Interviewer: The target is the exodeoxyribonuclease VII small subunit from Gammaproteobacteria: MSRDTYEANIAFIEQTVKRLERNEVSIDELETLAREFADARKFCADRLTRIESVVQATLGAEEDQSGERT

The starting antibody Fv, with heavy (HC) and light (LC) chains each numbered sequentially, is: VH: QVQLVQSGAEVKKPGSSVKVSCKASGGQKISAEISWVRQAPGQGLEYLGWIDMYDGETKYNEKFKGRVTITADKSTSTAYMELSSLRSEDTAVYYCARDYVTGLSFTPMGYWGQGTMVTVSS VL: DVVMTQSPLSLPVTLGQPASISCRSSQSVLNGGGNDNLYWFQQRPGQSPRRLIYKASNRDSGVPDRFSGSGSGTDFTLKISRVEAEDVGVYYCMQNIQSSPTFGQGTKLEIK

Computed backbone of the complex, before any changes:
Amino acid sequence: MSRDTYEANIAFIEQTVKRLERNEVSIDELETLAREFADARKFCADRLTRIESVVQATLGAEEDQSGERT
Amino acid sequence: QVQLVQSGAEVKKPGSSVKVSCKASGGQKISAEISWVRQAPGQGLEYLGWIDMYDGETKYNEKFKGRVTITADKSTSTAYMELSSLRSEDTAVYYCARDYVTGLSFTPMGYWGQGTMVTVSS
Amino acid sequence: DVVMTQSPLSLPVTLGQPASISCRSSQSVLNGGGNDNLYWFQQRPGQSPRRLIYKASNRDSGVPDRFSGSGSGTDFTLKISRVEAEDVGVYYCMQNIQSSPTFGQGTKLEIK
């Protein structure tokens, strides 16, 4: 997978859907494209999970400080 | 809400060039596709080409090969269509249109600009 | 190129009556996912085109339910169950296979 940012993977997903819609994907390309599409989706899902974890850690830290106030 | 706002009307002489702009705002896609379509007076719709606003990839209608250039400025969310070597039959309203997310599909020409009248006369 | 042929080209209709517009493609517009890559547009006098139907039969958001699309492969129909004054305009079908979309000639709907 050569895409290393969230934005690049989203762009690939959007572009791939359009190519499929237009019949621009040959049967010979399809297996490789499907694998790359799945990888891009997983990359995005994993990135969102990591962002959620960071947000929860930040909110948890803020809640601990707020809870100490009472 | 997606809005496509185009540049104003132009009057051109045969042999010159015209460049029409299309600024997209609202409704967010990373890989937005801007298509260009024209309509001569009293005539139907004719496709010119498209550009991907993310990476600048273009495709053109072969009928206009060598006369149409489509570009984009990602920082301003603006696409441009330039038509060179103008002829009187290029007199038309030029539209930009953007693809749309509908359910699980990315489908063409879901939003349209207001149109730009280009008149080519000697 | 895929040639899109509409009929009729002129369609006078009495208010409140149904209207039907045919679109035929010179080759199948069915994609590999089983969807027809066929779209309908409305252009009211003096306005930009507006998409009504995507993938042959799906209404876009905000399109009244008196509009419906049907057909598959090469033969498609746009129906208006009861024509209203605001429906006056020109209707176009479009295919979008292979990144070279082509439009039908248009059907001018008028109130007689």

Designer: Every structure here, and every gain, loss or tie, is computed rather than measured.

Interviewer: How does HC I30->F + HC A32->Q alter recognition of the target?

Designer: Predicted recognition worsens, so the starting design remains the incumbent. In CDR-H1, I30 lies against target E7, I10 and A11, with its backbone hydrogen-bonded to E14, while HC A32 only grazes target K18. The variant cannot be placed reliably. The larger side chains may crowd the helix, but neither can be blamed individually.

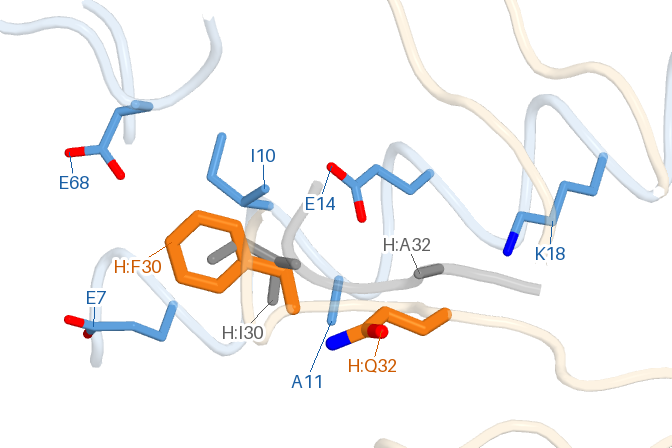
HC I30->F + HC A32->Q, with old side chains in gray, new ones in orange, and target residues including E7, I10, A11, E14 and K18 in blue. Dashes in these pictures mark polar contacts in a single prediction; some don't hold up in repeat predictions, and the text doesn't count them.

Interviewer: So if I introduce LC I97->D, does binding go down?

Designer: Yes, predicted binding drops sharply, and I97 stays. This CDR-L3 isoleucine rests against target N23. Aspartate gives no dependable pose, so I can only infer that a short, charged group is a poor substitute for that nonpolar surface.

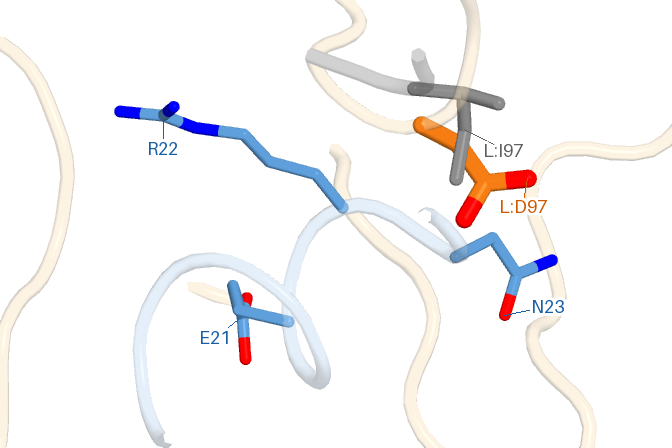
LC I97->D, overlaid on the incumbent's pose, with target E21, R22 and N23.

Interviewer: How does HC Y54->M + LC I97->V change affinity?

Designer: It probably lowers it a great deal, going by the prediction, so neither change is kept. HC Y54, in CDR-H2, covers target E7 and A11. Methionine gives up the flat ring, and valine shortens the side chain beside target N23. Both are hydrophobic, which suggests that shape matters at one or both sites, though the new contacts are uncertain.

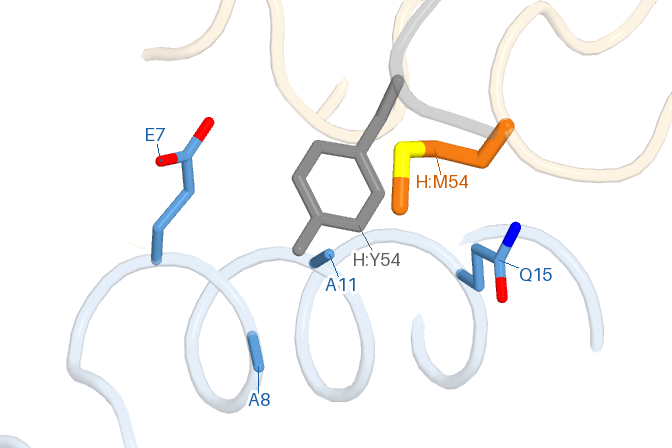
HC Y54->M with target E7, A8, A11 and Q15.

Interviewer: Is HC S31->N + LC Q98->H bad news for binding?

Designer: Yes, the prediction is bad news, and the incumbent stands. HC S31 fits against target A11 and E14 and hydrogen-bonds to E14 and K18. LC Q98 bonds to the backbone of target R22 and N23. The replacements are still polar, but hydrogen bonds depend on reach and angle. Either could upset that geometry, and there is no trustworthy pose to say which.

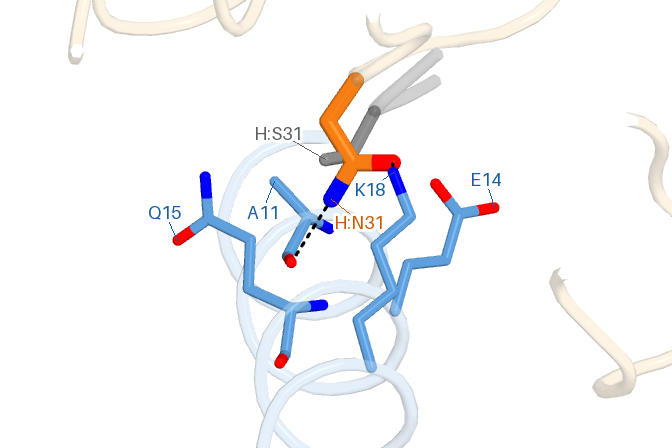
HC S31->N with target A11, E14, Q15 and K18.

Interviewer: What does LC N37->D + LC S99->D do to recognition?

Designer: Modelled recognition becomes much worse, and both are dropped. LC N37 hydrogen-bonds to the backbone of target E21, and LC S99 to target R22 and E24. The variant's placement is unresolved. Aspartate normally cannot donate a side-chain hydrogen bond, and here it adds negative charge near target glutamates, which may explain the loss.

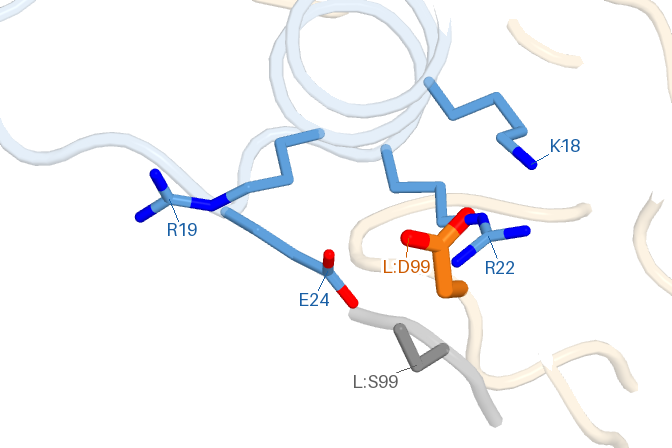
LC S99->D, overlaid on the incumbent's pose, with target K18, R19, R22 and E24.

Interviewer: If I introduce LC G32->I, does binding go down?

Designer: No, predicted binding holds about steady, which leaves the incumbent in place. This CDR-L1 glycine bonds to target N23 through its backbone, and isoleucine does the same. There seems to be room for the side chain, but it gains no steady contact in this variant.

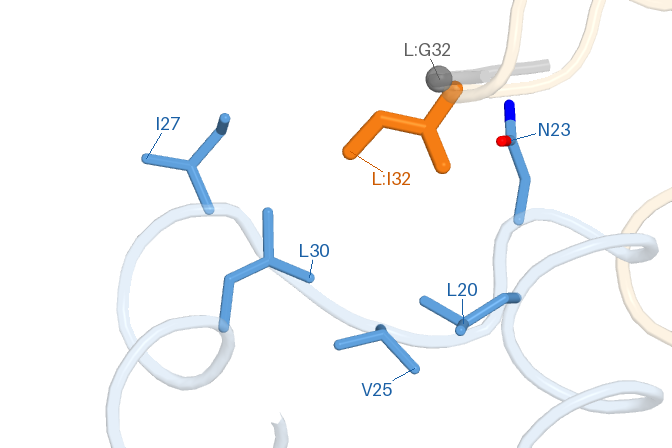
LC G32->I with target L20, N23, V25, I27 and L30.

Interviewer: How does HC S31->T + HC Y54->R affect affinity?

Designer: It is expected to lower it, so the pair is set aside. Threonine adds a methyl group where serine sits close to target A11 and E14, and arginine puts a flexible, charged chain where the ring meets target E7 and A11. Either might disturb the fit, but the modelled complex is too uncertain to tell.

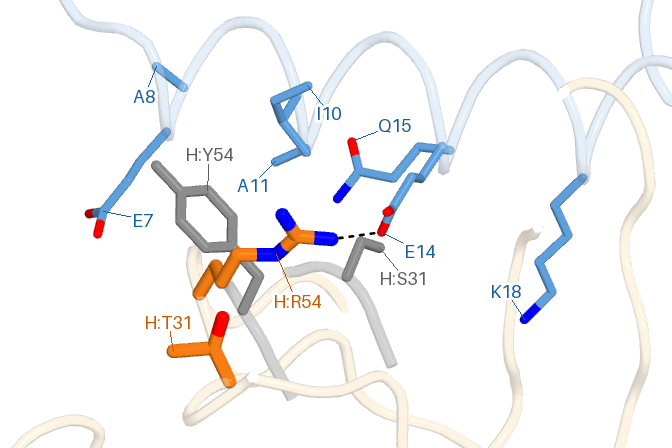
HC S31->T + HC Y54->R with target residues including E7, A11, E14, Q15 and K18.

Interviewer: Is LC G32->I + LC G33->L bad news for binding?

Designer: No, it is good news for predicted binding, and this becomes the incumbent. LC I32 keeps the backbone bond to target N23 and now nestles against target L20 and L30. LC G33 has no lasting contact, whereas leucine there reaches target L20 and E21. Meanwhile HC F106 shifts from target E14 and V17 to R22.

Covering the target's leucines with nonpolar side chains is a plausible source of the gain. Since LC I32 alone is neutral, LC L33 appears to be needed, although it may depend on its neighbour.

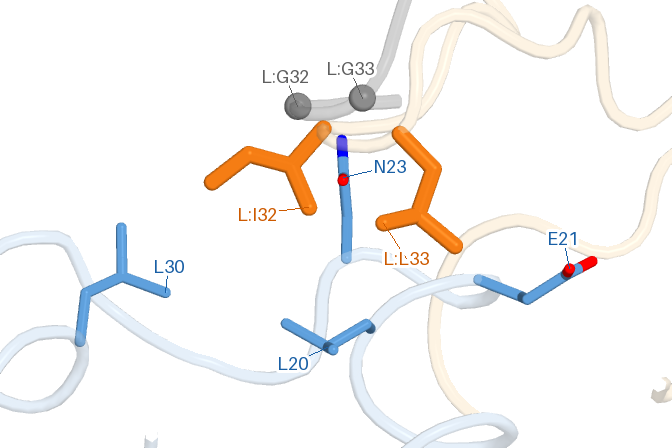
LC G32->I + LC G33->L with target L20, E21, N23 and L30.

Interviewer: On that incumbent, how does HC S31->Q alter recognition?

Designer: Recognition worsens in the prediction, so serine stays. Glutamine retains the contacts with target E14, leaves A11, leans on Q15 and K18, and hydrogen-bonds to K18. However, HC D52 loses a salt bridge to that lysine. The longer side chain may cost more in displaced interactions than it adds.

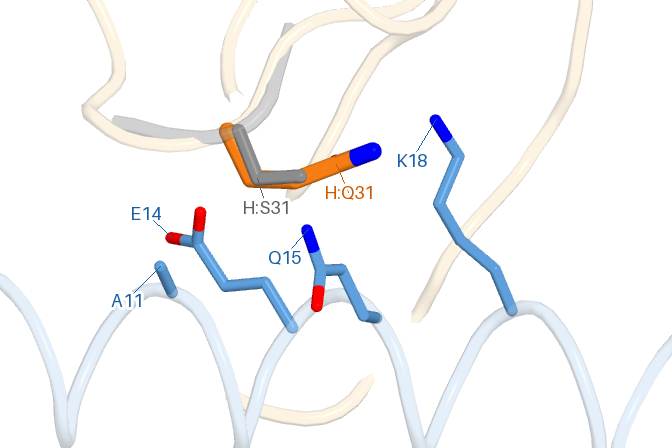
HC S31->Q with target A11, E14, Q15 and K18.

Interviewer: And if I introduce LC P101->Y, does binding fall?

Designer: No, computed binding goes up, and the tyrosine joins the incumbent. Proline at this CDR-L3 position makes no consistent contact, while tyrosine hydrogen-bonds to target R22. Its ring carries a hydroxyl far from the backbone, which probably lets it reach an arginine that proline cannot.

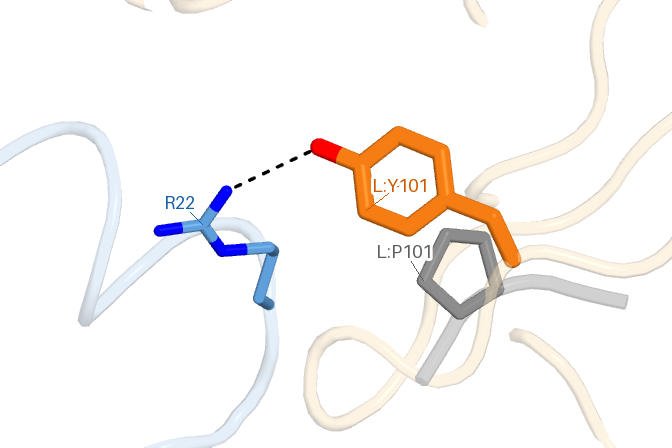
LC P101->Y with target R22.

Interviewer: How does HC D99->Y change affinity?

Designer: It probably lowers it steeply, according to the model, and is not kept. D99, in CDR-H3, only brushes target K18 in the incumbent, although they form a salt bridge in the starting design. Tyrosine presses against that lysine, and HC S31 loses its hydrogen bonds to it.

There are apparent compensations: HC E33 gains a salt bridge to target K18, HC K29 no longer sits near that like charge, and LC I97 meets target R22. My inference is that replacing a small acid with a bulky ring disrupts the lysine's surroundings enough to outweigh them.

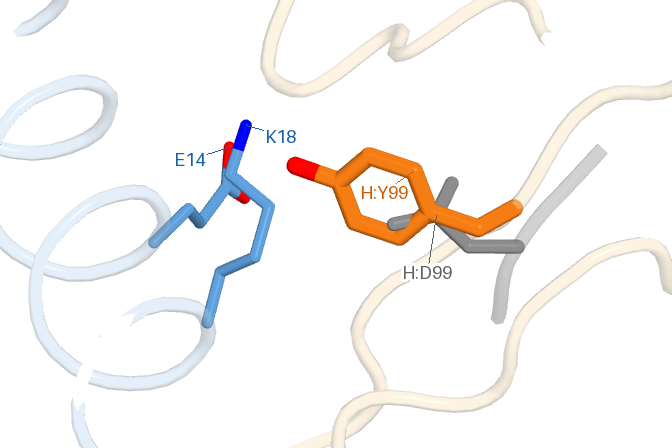
HC D99->Y with target E14 and K18.

Interviewer: Would HC Y54->N + HC S105->G be bad news for binding?

Designer: Yes, the prediction is very bad news, and the incumbent holds. Asparagine is too small to match the ring's coverage of target E7 and A11. HC S105 only skims target V17 and E21, but glycine could loosen CDR-H3. This round yields no reliable structure and does not separate those effects.

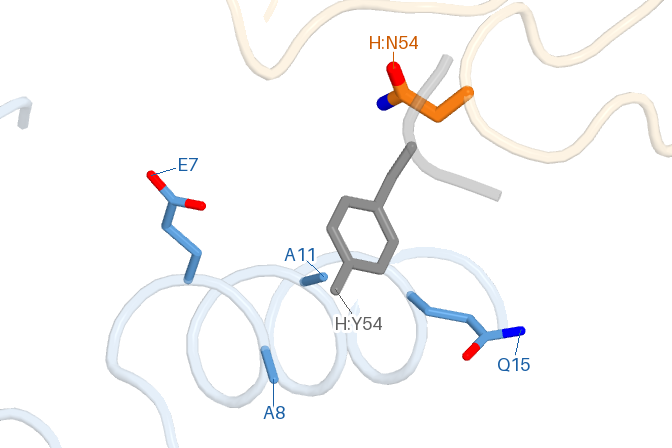
HC Y54->N with target E7, A8, A11 and Q15.

Interviewer: How does recognition respond to HC S105->L + LC L30->N?

Designer: Predicted recognition is essentially unchanged, so neither is carried forward. HC L105 remains at the fringe, just brushing target V17. LC N30 preserves the bond to target N23, presumably because that bond uses the binder's backbone. A salt bridge appears between HC K59 and target E24, without a clear net benefit.

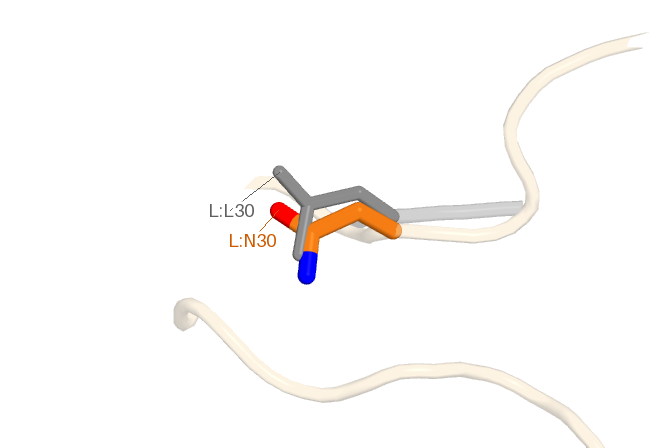
LC L30->N, with no target residue near enough to be drawn.

Interviewer: If I introduce HC Y54->R by itself, does binding go down?

Designer: Yes, predicted binding drops a long way, and tyrosine stays. Arginine trades the packing against target E7 and A11 for a hydrogen bond to Q15, and brings positive charge close to target K18. HC I30 also loses its hold on target E7 and I10.

Elsewhere, HC E33 pairs with target K18, HC K29 is no longer beside it, and HC V101 and LC S99 gain packing, but these do not compensate. This single change shows the position matters, and a need for the ring would also fit the rounds containing methionine or asparagine there.

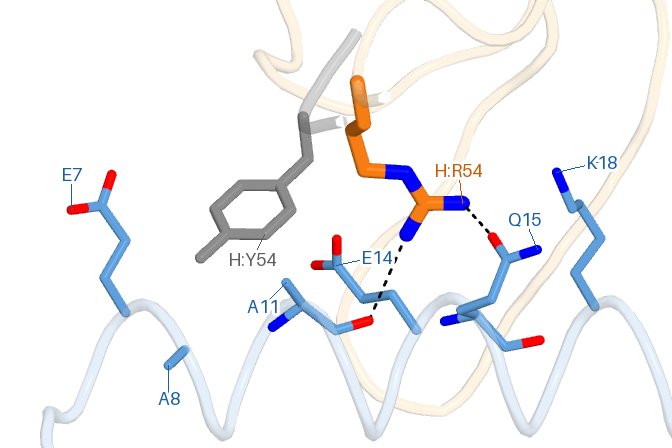
HC Y54->R with target E7, A8, A11, E14, Q15 and K18.

Interviewer: What does HC K29->G + HC L104->V do to affinity?

Designer: It is predicted to raise it, and the pair enters the incumbent. HC K29 sits near target K18, positive against positive, whereas glycine has no charge and just grazes target E14. HC V104, like the leucine, only lightly touches target V17 and E21, and brushes R41 in place of F37. HC V101 now settles against target E14 and K18, while HC I30 loses target A11. Relief of repulsion is a reasonable explanation, but neither change is tested alone.

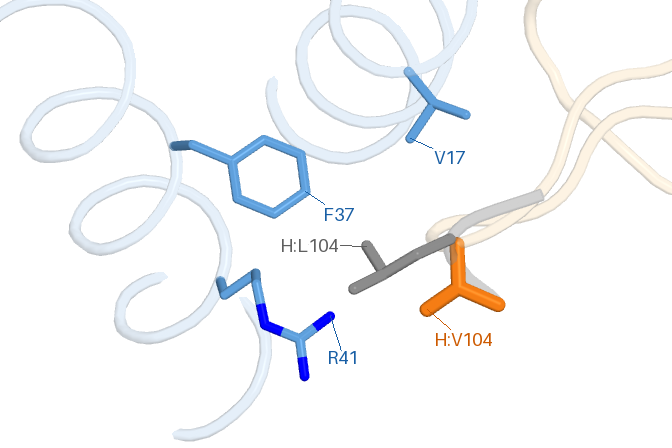
HC L104->V with target V17, F37 and R41.

Interviewer: Which design ranks best overall?

Designer: The one carrying HC K29->G + HC L104->V + LC G32->I + LC G33->L + LC P101->Y. Its predicted binding is far better than the start's, with moderate confidence in the modelled interface. Its sequence is: VH: QVQLVQSGAEVKKPGSSVKVSCKASGGQGISAEISWVRQAPGQGLEYLGWIDMYDGETKYNEKFKGRVTITADKSTSTAYMELSSLRSEDTAVYYCARDYVTGVSFTPMGYWGQGTMVTVSS VL: DVVMTQSPLSLPVTLGQPASISCRSSQSVLNILGNDNLYWFQQRPGQSPRRLIYKASNRDSGVPDRFSGSGSGTDFTLKISRVEAEDVGVYYCMQNIQSSYTFGQGTKLEIK

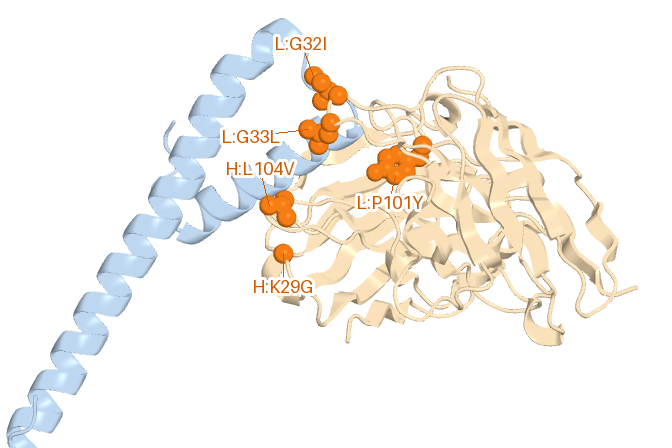
The whole final complex, with the target in pale blue, the binder in pale orange and side chains that differ from the start as orange spheres.

Interviewer: What does this target want from a binder?

Designer: The predictions favor packing on either side of a polar centre. On one side, aromatic HC Y54 and aliphatic HC I30 cover target E7, I10 and A11. On the other, hydrophobic LC I32 and L33 together cover target L20 and L30, with LC I97 against target N23.

In between, they favor small HC S31 and acidic HC D99 at target K18, and hydrogen bonds from HC D52 and D55 to target Q15. Target R22 pairs with HC E33, lies against HC W50 and F106, and bonds to LC Y101. LC K55 complements target E21, while polar LC N37, Q98 and S99 hold the target stretch from E21 to E24. Several of these positions are never varied alone, or at all, so their roles rest mainly on modelled contacts.

The predictions argue against extra bulk at HC 31 or 99, loss of the ring at HC 54, and aspartate at LC 97 or at LC 37 and 99 together. They also suggest keeping positive charge away from target K18, and weighing every new contact against those it displaces.